Substitutions in a minibinder against alpha-ribazole phosphatase

Target, alpha-ribazole phosphatase from Clostridia: MNNVILVRHGETAGNAAQRYIGTTNEPLSQEGAAALRTRVYPRADRLFVSPLLRCVQTAAILYPAQPYEVVPDLRECDFGHFEGKNYIELADDERYAAWLASDGHMPFPNGESREGFALRATDAFAASLAKCGEGESAAFVVHGGTIMAILERFARPARAFYDWHVPNGNGFVVRVLHGGTLEVEGTLW

Starting binder, 66 residues: MDKEKFEKAFEYLLELKKDFKNLDLVRRTFKILWVDLGVDVIKSSEEEVEVLNKVLDIVEKVAEKQ

Co-folded model of the target and the binder:
Amino acid sequence: MNNVILVRHGETAGNAAQRYIGTTNEPLSQEGAAALRTRVYPRADRLFVSPLLRCVQTAAILYPAQPYEVVPDLRECDFGHFEGKNYIELADDERYAAWLASDGHMPFPNGESREGFALRATDAFAASLAKCGEGESAAFVVHGGTIMAILERFARPARAFYDWHVPNGNGFVVRVLHGGTLEVEGTLW
Amino acid sequence: MDKEKFEKAFEYLLELKKDFKNLDLVRRTFKILWVDLGVDVIKSSEEEVEVLNKVLDIVEKVAEKQ
């Protein structure tokens, strides 16, 4: 049985500006990095990190000098046409209104589908977890969408995708049960 | 997600426009905006109103497509 934490990277300037930040490879803001330093995070024997700079920087702050594995498929969803847009720009975007009217069931235009994103992210999580020895703890430093996908697929009792949302720098403490489901013990803070 | 904070924000949104016919659609749309864009409407009273008015513009366009 493994103890696992799922950590959403710290805040970036794009997050603070209320923009879709998926493939955009921007760094943590100074404020985002400072906020991470105000909290104590659980130790981890194994560390798995999204390749995006904001996750790499978060991992370096939370687990200084600790070796980690970069896992490309844990990267955030590709938001396609909506990438980098904030609520002001999206208010006038006809494709966004149509996407919302579908209750998010359409793929992001020129981006990923929710289903395709979830499959790659959750398969990467499971494969990473399989590398852990019995009793080893793990930390995953990833994105809001990645956490929501993982917990929607594996958490019991089941909750809807958006119910797993957490602020930047927060996340979940989970226990891996026999059979690969996750028991959520609570939020990091 | 912080369900209590979300419900308070949703109630405030409805105070700004009270005549939506399909509240379930409005709630689902607002939830997506809340999560995906981080439109936390309880940041300040001036910033909050500006954000909510743009959120209402988006919600009204979605309601028109129904």

The binder's second helix lies against target Tyr20, Trp99, Leu100 and Tyr162, and its third runs along target Tyr87, Ala91 and Ala97. Its N-terminal backbone hydrogen-bonds to target Asp163 and His165. All structures and binding effects described here are computed predictions, not measurements. Substituted residues belong to the binder, and their contacts to the target. Each variant is compared with the parent sequence, the best design so far.

1. Asp36→Thr + Ser44→Leu. Asp36 hydrogen-bonds to Tyr20 and Tyr162, while loop residue Ser44 has no steady contact. The modelled interface improves, and this variant becomes the parent sequence. Thr36 only grazes the two tyrosines, and Leu44 brushes Tyr87. Removing a carboxylate from aromatic surroundings may save more in desolvation than its hydrogen bonds provided, although neither substitution is tested alone.

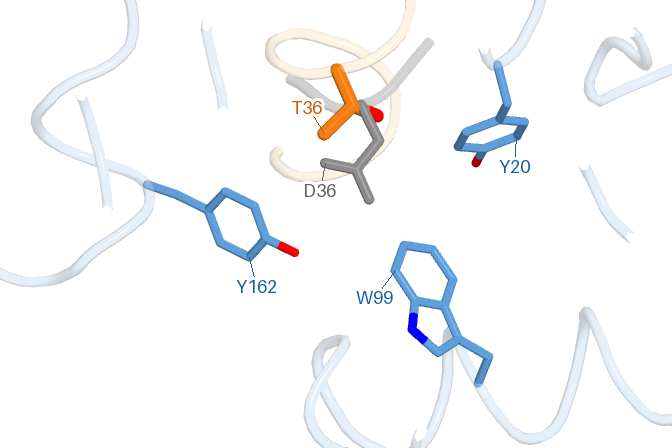
Asp36→Thr near target Tyr20, Trp99 and Tyr162, with the old side chain gray, the new one orange and target residues blue. Only one of the repeated predictions is pictured each time, with dashes for its possible hydrogen bonds; the description keeps to bonds found in a majority of the models.

2. Thr36→Asn + Leu44→Phe + Val51→Ala + Ala63→Gly. Val51 rests against Tyr87 and Ile88, and the other three touch the target lightly. Predicted binding is greatly reduced. Asn36 meets Tyr20 and Ala51 keeps both partners, but Phe44 and Gly63 make no lasting contact. Alanine offers less hydrophobic surface, and glycine may loosen the third helix.

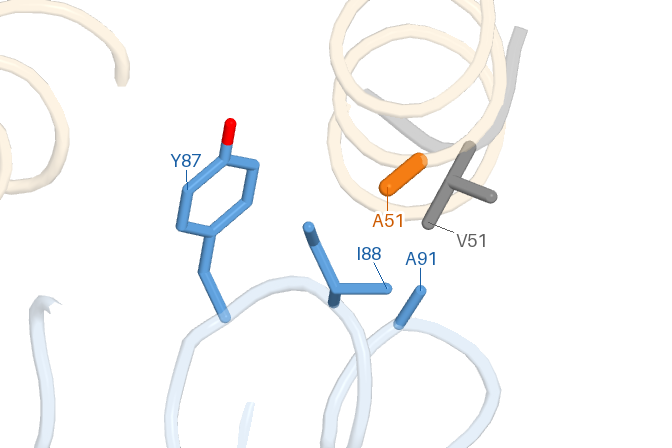
Val51→Ala beside target Tyr87, Ile88 and Ala91.

3. Lys31→Glu + Leu33→Phe + Leu37→Phe + Glu48→Gln. Lys31 forms a salt bridge with Asp163, and Leu37 nestles among Gln18, Arg19, Tyr20 and Tyr87. Leu33 and Glu48 make glancing contacts, including Tyr87. The variant comes out far behind in the prediction. The salt bridge disappears, Phe33 leans on Tyr87, and Phe37 retains only Gln18 and Tyr87. Charge reversal near an aspartate and a poorly fitting ring at 37 are both plausible causes.

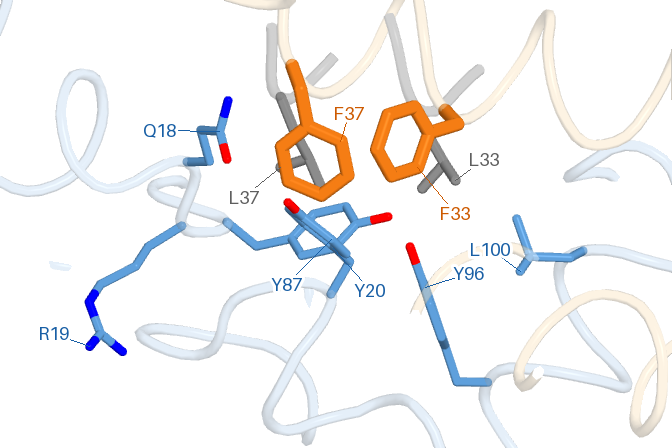
Leu37→Phe and Leu33→Phe with target Gln18, Arg19, Tyr20, Tyr87, Tyr96 and Leu100.

4. Val59→Ile + Gln66→Ala. Val59 sits against Ala97, Leu100 and Ala101, and terminal Gln66 skims Ala98 and Ala101. By the model, this variant is less likely to bind. Ile59 loses Ala101, Ala66 has no steady partner, and binder Val62 leaves target Ala98. The extra carbon at 59 may hold the helices apart.

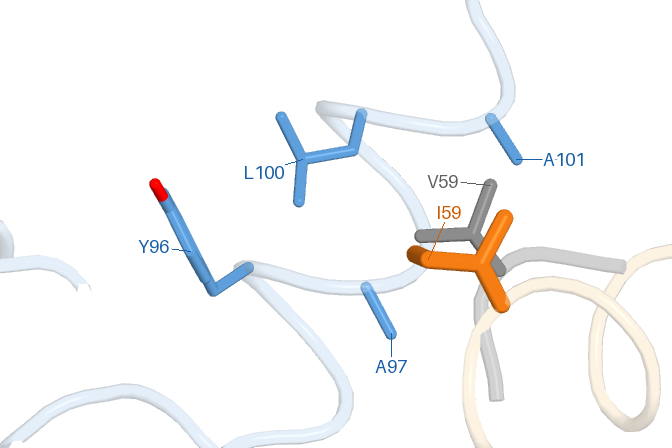
Val59→Ile facing target Tyr96, Ala97, Leu100 and Ala101.

5. Leu25→Tyr + Gly38→Tyr. Leu25 just reaches Ala101, and the Gly38 backbone hydrogen-bonds to Gln18. The modelled interface deteriorates. Tyr25 remains marginal, while Tyr38 trades the Gln18 bond for contacts with His165, Val166 and Pro167, including a hydrogen bond to the Val166 backbone. These gains may be outweighed by strain in a turn suited to glycine, or by binder Ile32 losing target Tyr162.

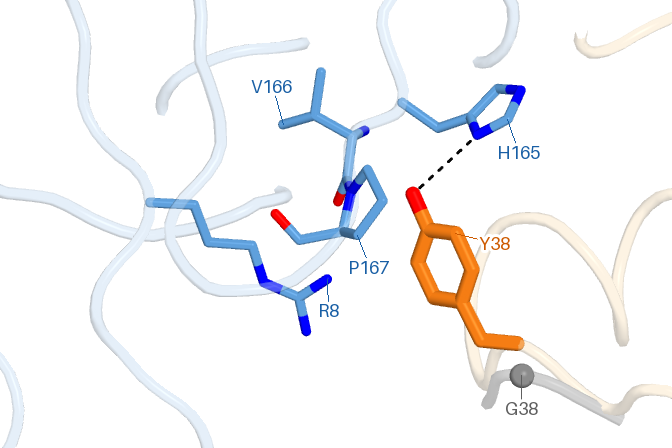
Gly38→Tyr near target His165, Val166 and Pro167.

6. Leu37→Trp + Val59→Ile. Leu37 contacts Gln18, Arg19, Tyr20 and Tyr87, and Val59 contacts Ala97, Leu100 and Ala101. Predicted binding is sharply reduced. The binder cannot be placed reliably, so the new contacts are unknown. An indole is probably too large for the space leucine occupies.

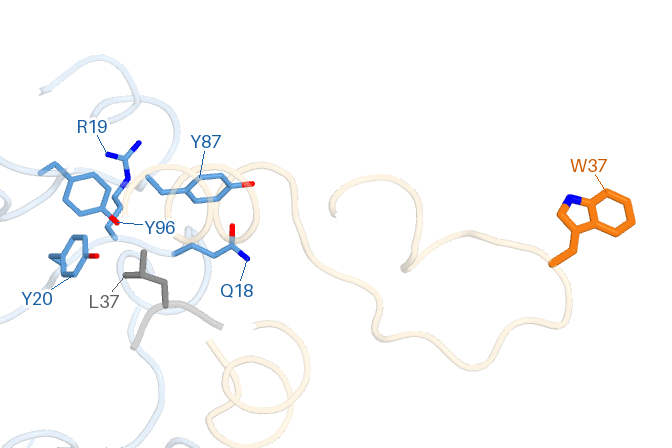
Leu37→Trp, overlaid on the parent's pose, among target Gln18, Arg19, Tyr20 and Tyr87.

7. Thr29→Ile + Val59→Ile. Both original residues lie against Leu100, with Val59 also reaching Ala97 and Ala101. This pair falls far behind in the prediction. Both isoleucines touch Leu100, but the binder shifts, losing its contact from position 59 to target Ala101 and from Val62 to target Ala98. Enlarging two side chains around one leucine may overfill that area.

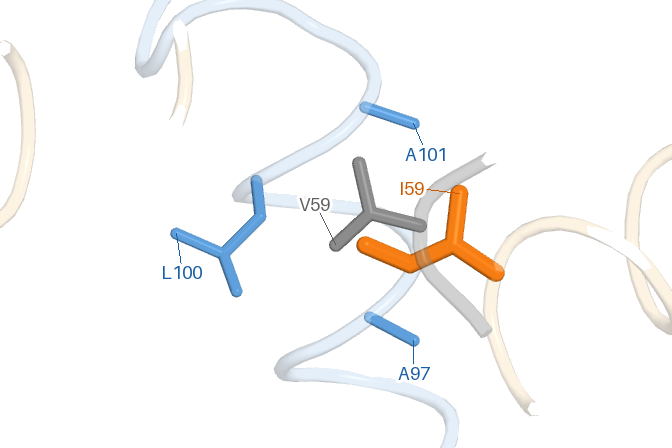
Val59→Ile against target Ala97, Leu100 and Ala101.

8. Leu37→Trp + Leu44→Tyr. Leu37 occupies its niche between the Gln18–Tyr20 loop and Tyr87, which Leu44 brushes. The model finds the variant much less likely to bind. It yields no trustworthy arrangement of the complex. Trp37 is shared with variant 6, strengthening the suspicion that it does not fit.

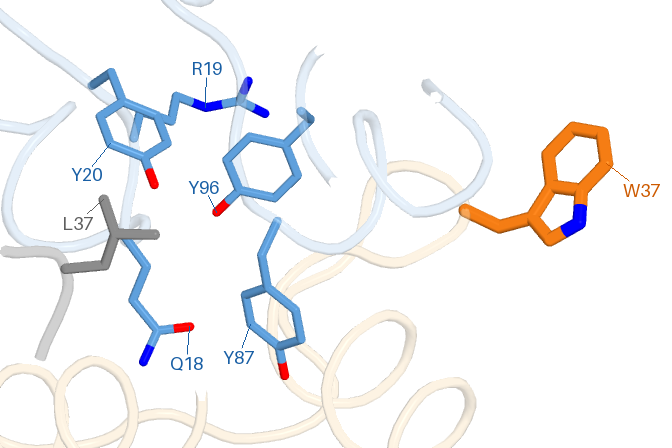
Leu37→Trp, superimposed on the parent's pose, with target Gln18, Arg19, Tyr20 and Tyr87.

9. Glu48→Met + Val59→Phe. Glu48 lightly touches Tyr87 and Ile88, and Val59 lies on Ala97, Leu100 and Ala101. The modelled interface deteriorates severely. Met48 settles against Tyr87, but Phe59 keeps only Ala101, and the salt bridge from binder Lys31 to target Asp163 breaks. A ring at 59 may lever the binder out of position.

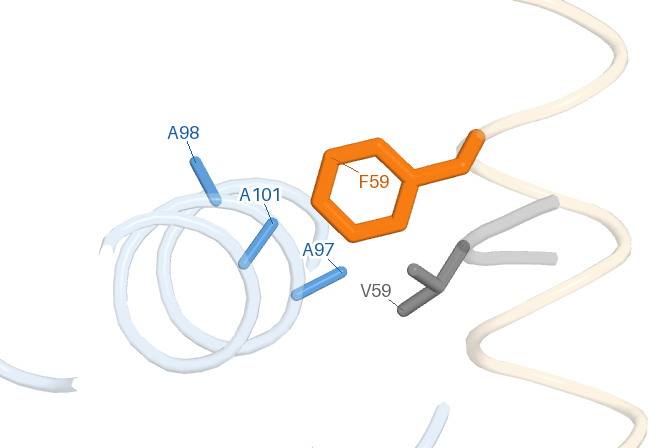
Val59→Phe near target Ala97, Ala98 and Ala101, with the parent overlaid on the variant's pose.

10. Arg28→Tyr + Lys31→Asp + Leu37→Tyr + Val51→Met. Arg28 grazes Asp103, Lys31 pairs with Asp163, Leu37 fills its niche, and Val51 meets Tyr87 and Ile88. Predicted binding is heavily reduced. No dependable binding geometry emerges. As in variant 3, an acid at 31 accompanies a ring at 37, so their effects cannot be separated.

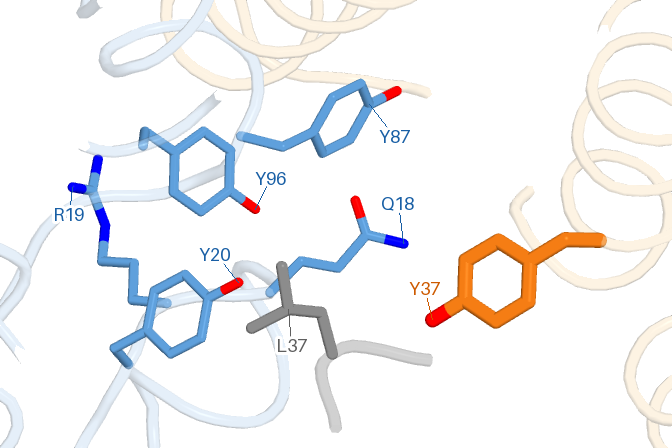
Leu37→Tyr, placed on the parent's pose, among target Gln18, Arg19, Tyr20 and Tyr87.

11. Arg28→Leu + Asp40→Tyr + Glu48→Ala + Ala63→Ser. All four are peripheral, lying near Asp103, Gln18, the Tyr87–Ile88 pair and Ala101, respectively. The variant comes out well behind in the prediction, by a wide margin. Its position on the target is unresolved, and such faint original contacts do not explain the loss.

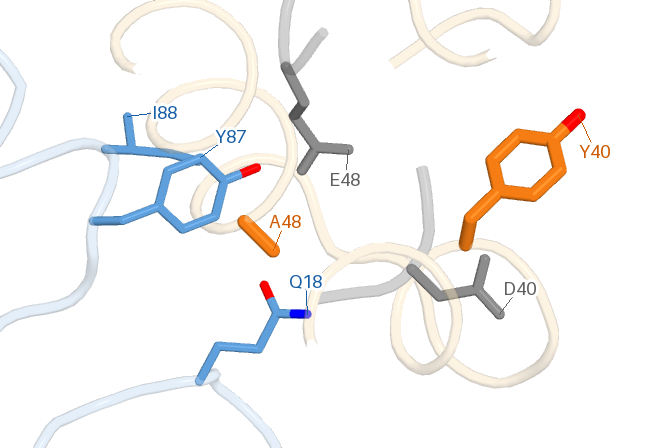
Asp40→Tyr and Glu48→Ala, overlaid on the parent's pose, near target Gln18, Tyr87 and Ile88.

12. Leu25→Ile + Ile32→Leu + Leu44→Trp + Val59→Ile. Ile32 sits among Trp99, Leu100, Asp103 and Tyr162, and Val59 against Ala97, Leu100 and Ala101. Leu25 skims Ala101, and Leu44 skims Tyr87. By the model, binding is less likely. Leu32 adds Gly104 and Trp44 engages Gln18 and Tyr87, but Ile25 loses contact and Ile59 retains only Leu100. Crowding at 59 may again offset gains elsewhere.

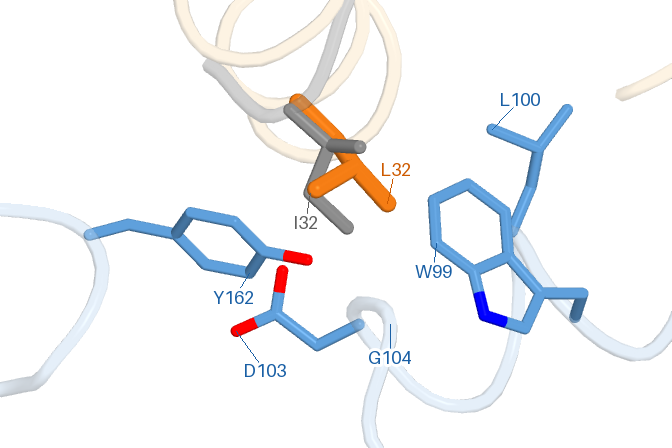
Ile32→Leu among target Trp99, Leu100, Asp103, Gly104 and Tyr162.

13. Ile58→Phe + Val59→Ala. Ile58 only skirts Ala91, Asp92 and Ala97, whereas Val59 bears on Ala97, Leu100 and Ala101. Predicted binding is improved, and both substitutions join the parent sequence. Phe58 spreads over Asp92, Glu94 and Ala97, Ala59 touches its partners lightly, and binder Val62 gains target Ala101. The smaller residue plausibly lets the helix settle while the ring covers open surface, though their contributions are not isolated.

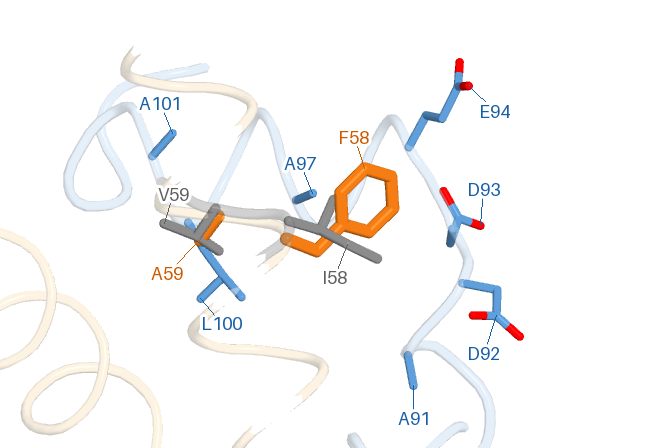
Ile58→Phe and Val59→Ala along target Asp92, Glu94, Ala97, Leu100 and Ala101.

14. Leu33→Phe + Val35→Arg. Leu33 is loosely flanked by Tyr87, Tyr96 and Leu100. Val35 lies against Met148, Tyr162 and His165, with a backbone hydrogen bond to the histidine. The modelled interface deteriorates greatly. Phe33 engages all three neighbours, and Arg35 gains an Asp163 salt bridge and a hydrogen bond to the Tyr162 backbone. However, Arg35 loses Met148, and binder Met1 loses its backbone bonds to target Asp163 and His165. The arginine may displace the N-terminus.

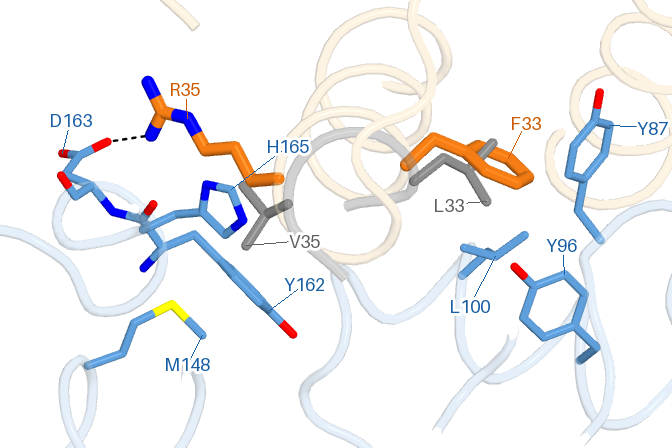
Val35→Arg and Leu33→Phe with target Tyr87, Tyr96, Leu100, Met148, Tyr162, Asp163 and His165.

15. Leu33→Tyr + Val55→Ile. Leu33 grazes Tyr87, Tyr96 and Leu100, and Val55 rests on Ala91. The prediction puts this variant far behind. Both new residues press on Tyr87, and Ile55 also adds Tyr96, while binder Val39 and Glu48 lose their hold on target Tyr87. Added bulk around that tyrosine probably disturbs its existing partners.

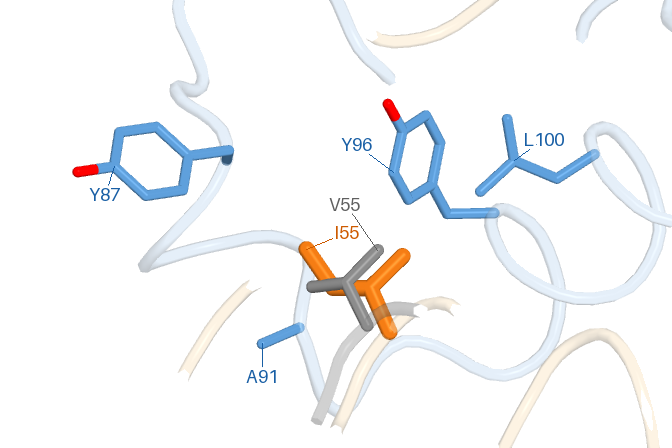
Val55→Ile beside target Tyr87, Ala91, Tyr96 and Leu100.

16. Met1→Phe + Thr29→Val + Thr36→Tyr + Glu48→Gln. Met1 makes backbone hydrogen bonds to Asp163 and His165, and Thr29 touches Leu100. In this parent, Thr36 hydrogen-bonds to Tyr20 and the Glu48 backbone to Tyr87. The variant comes out ahead in the prediction, and all four substitutions are kept. Tyr36 reaches into an aromatic pocket of Tyr20, Phe79, Trp99, Phe108 and Tyr162. Phe1 keeps its backbone bonds and adds packing against His165, while Val29 and Gln48 preserve their predecessors' contacts. Filling the pocket is the likeliest source of the gain, though it is not tested alone.

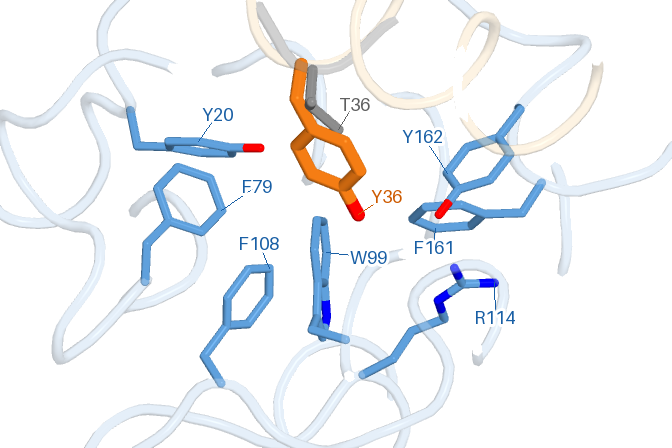
Thr36→Tyr among target Tyr20, Phe79, Trp99, Phe108 and Tyr162.

Variant 16 is the best design overall, with a confidently modelled interface and predicted binding far better than the starting binder's. It carries Met1→Phe + Thr29→Val + Asp36→Tyr + Ser44→Leu + Glu48→Gln + Ile58→Phe + Val59→Ala.

Final binder: FDKEKFEKAFEYLLELKKDFKNLDLVRRVFKILWVYLGVDVIKLSEEQVEVLNKVLDFAEKVAEKQ

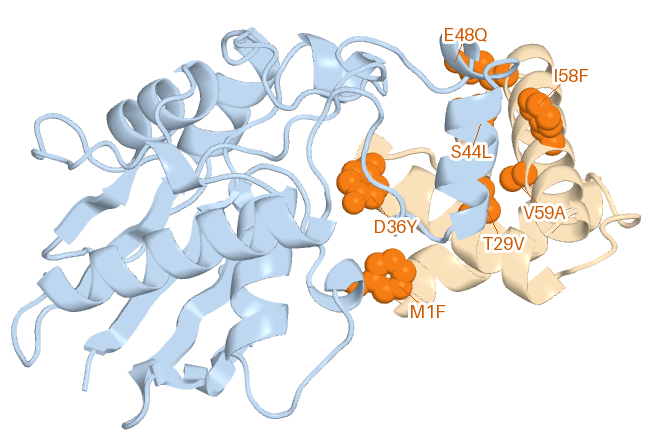
The final complex, with the target pale blue, the binder pale orange and side chains that differ from the start as orange spheres.

The predictions favor aromatic residues where this target has room: binder Tyr36 in the aromatic pocket, Phe58 over target Asp92, Glu94 and Ala97, and Phe1 beside target His165. Elsewhere they favor compact aliphatic side chains. Binder Val29 and Ile32 meet target Leu100, Val35 meets target Met148, and Leu37, Val39 and Val51 surround target Tyr87. Binder Val55, Ala59 and Val62 face the target's alanine-rich stretch. The best design also keeps the salt bridge from binder Lys31 to target Asp163 and the N-terminal backbone hydrogen bonds.

The predictions disfavor rings at binder positions 33, 37 and 38, anything larger than valine at 59, acids at 31 and arginine at 35. Because every variant combines substitutions, these preferences are inferences, best supported where they recur, as at 33, 37 and 59.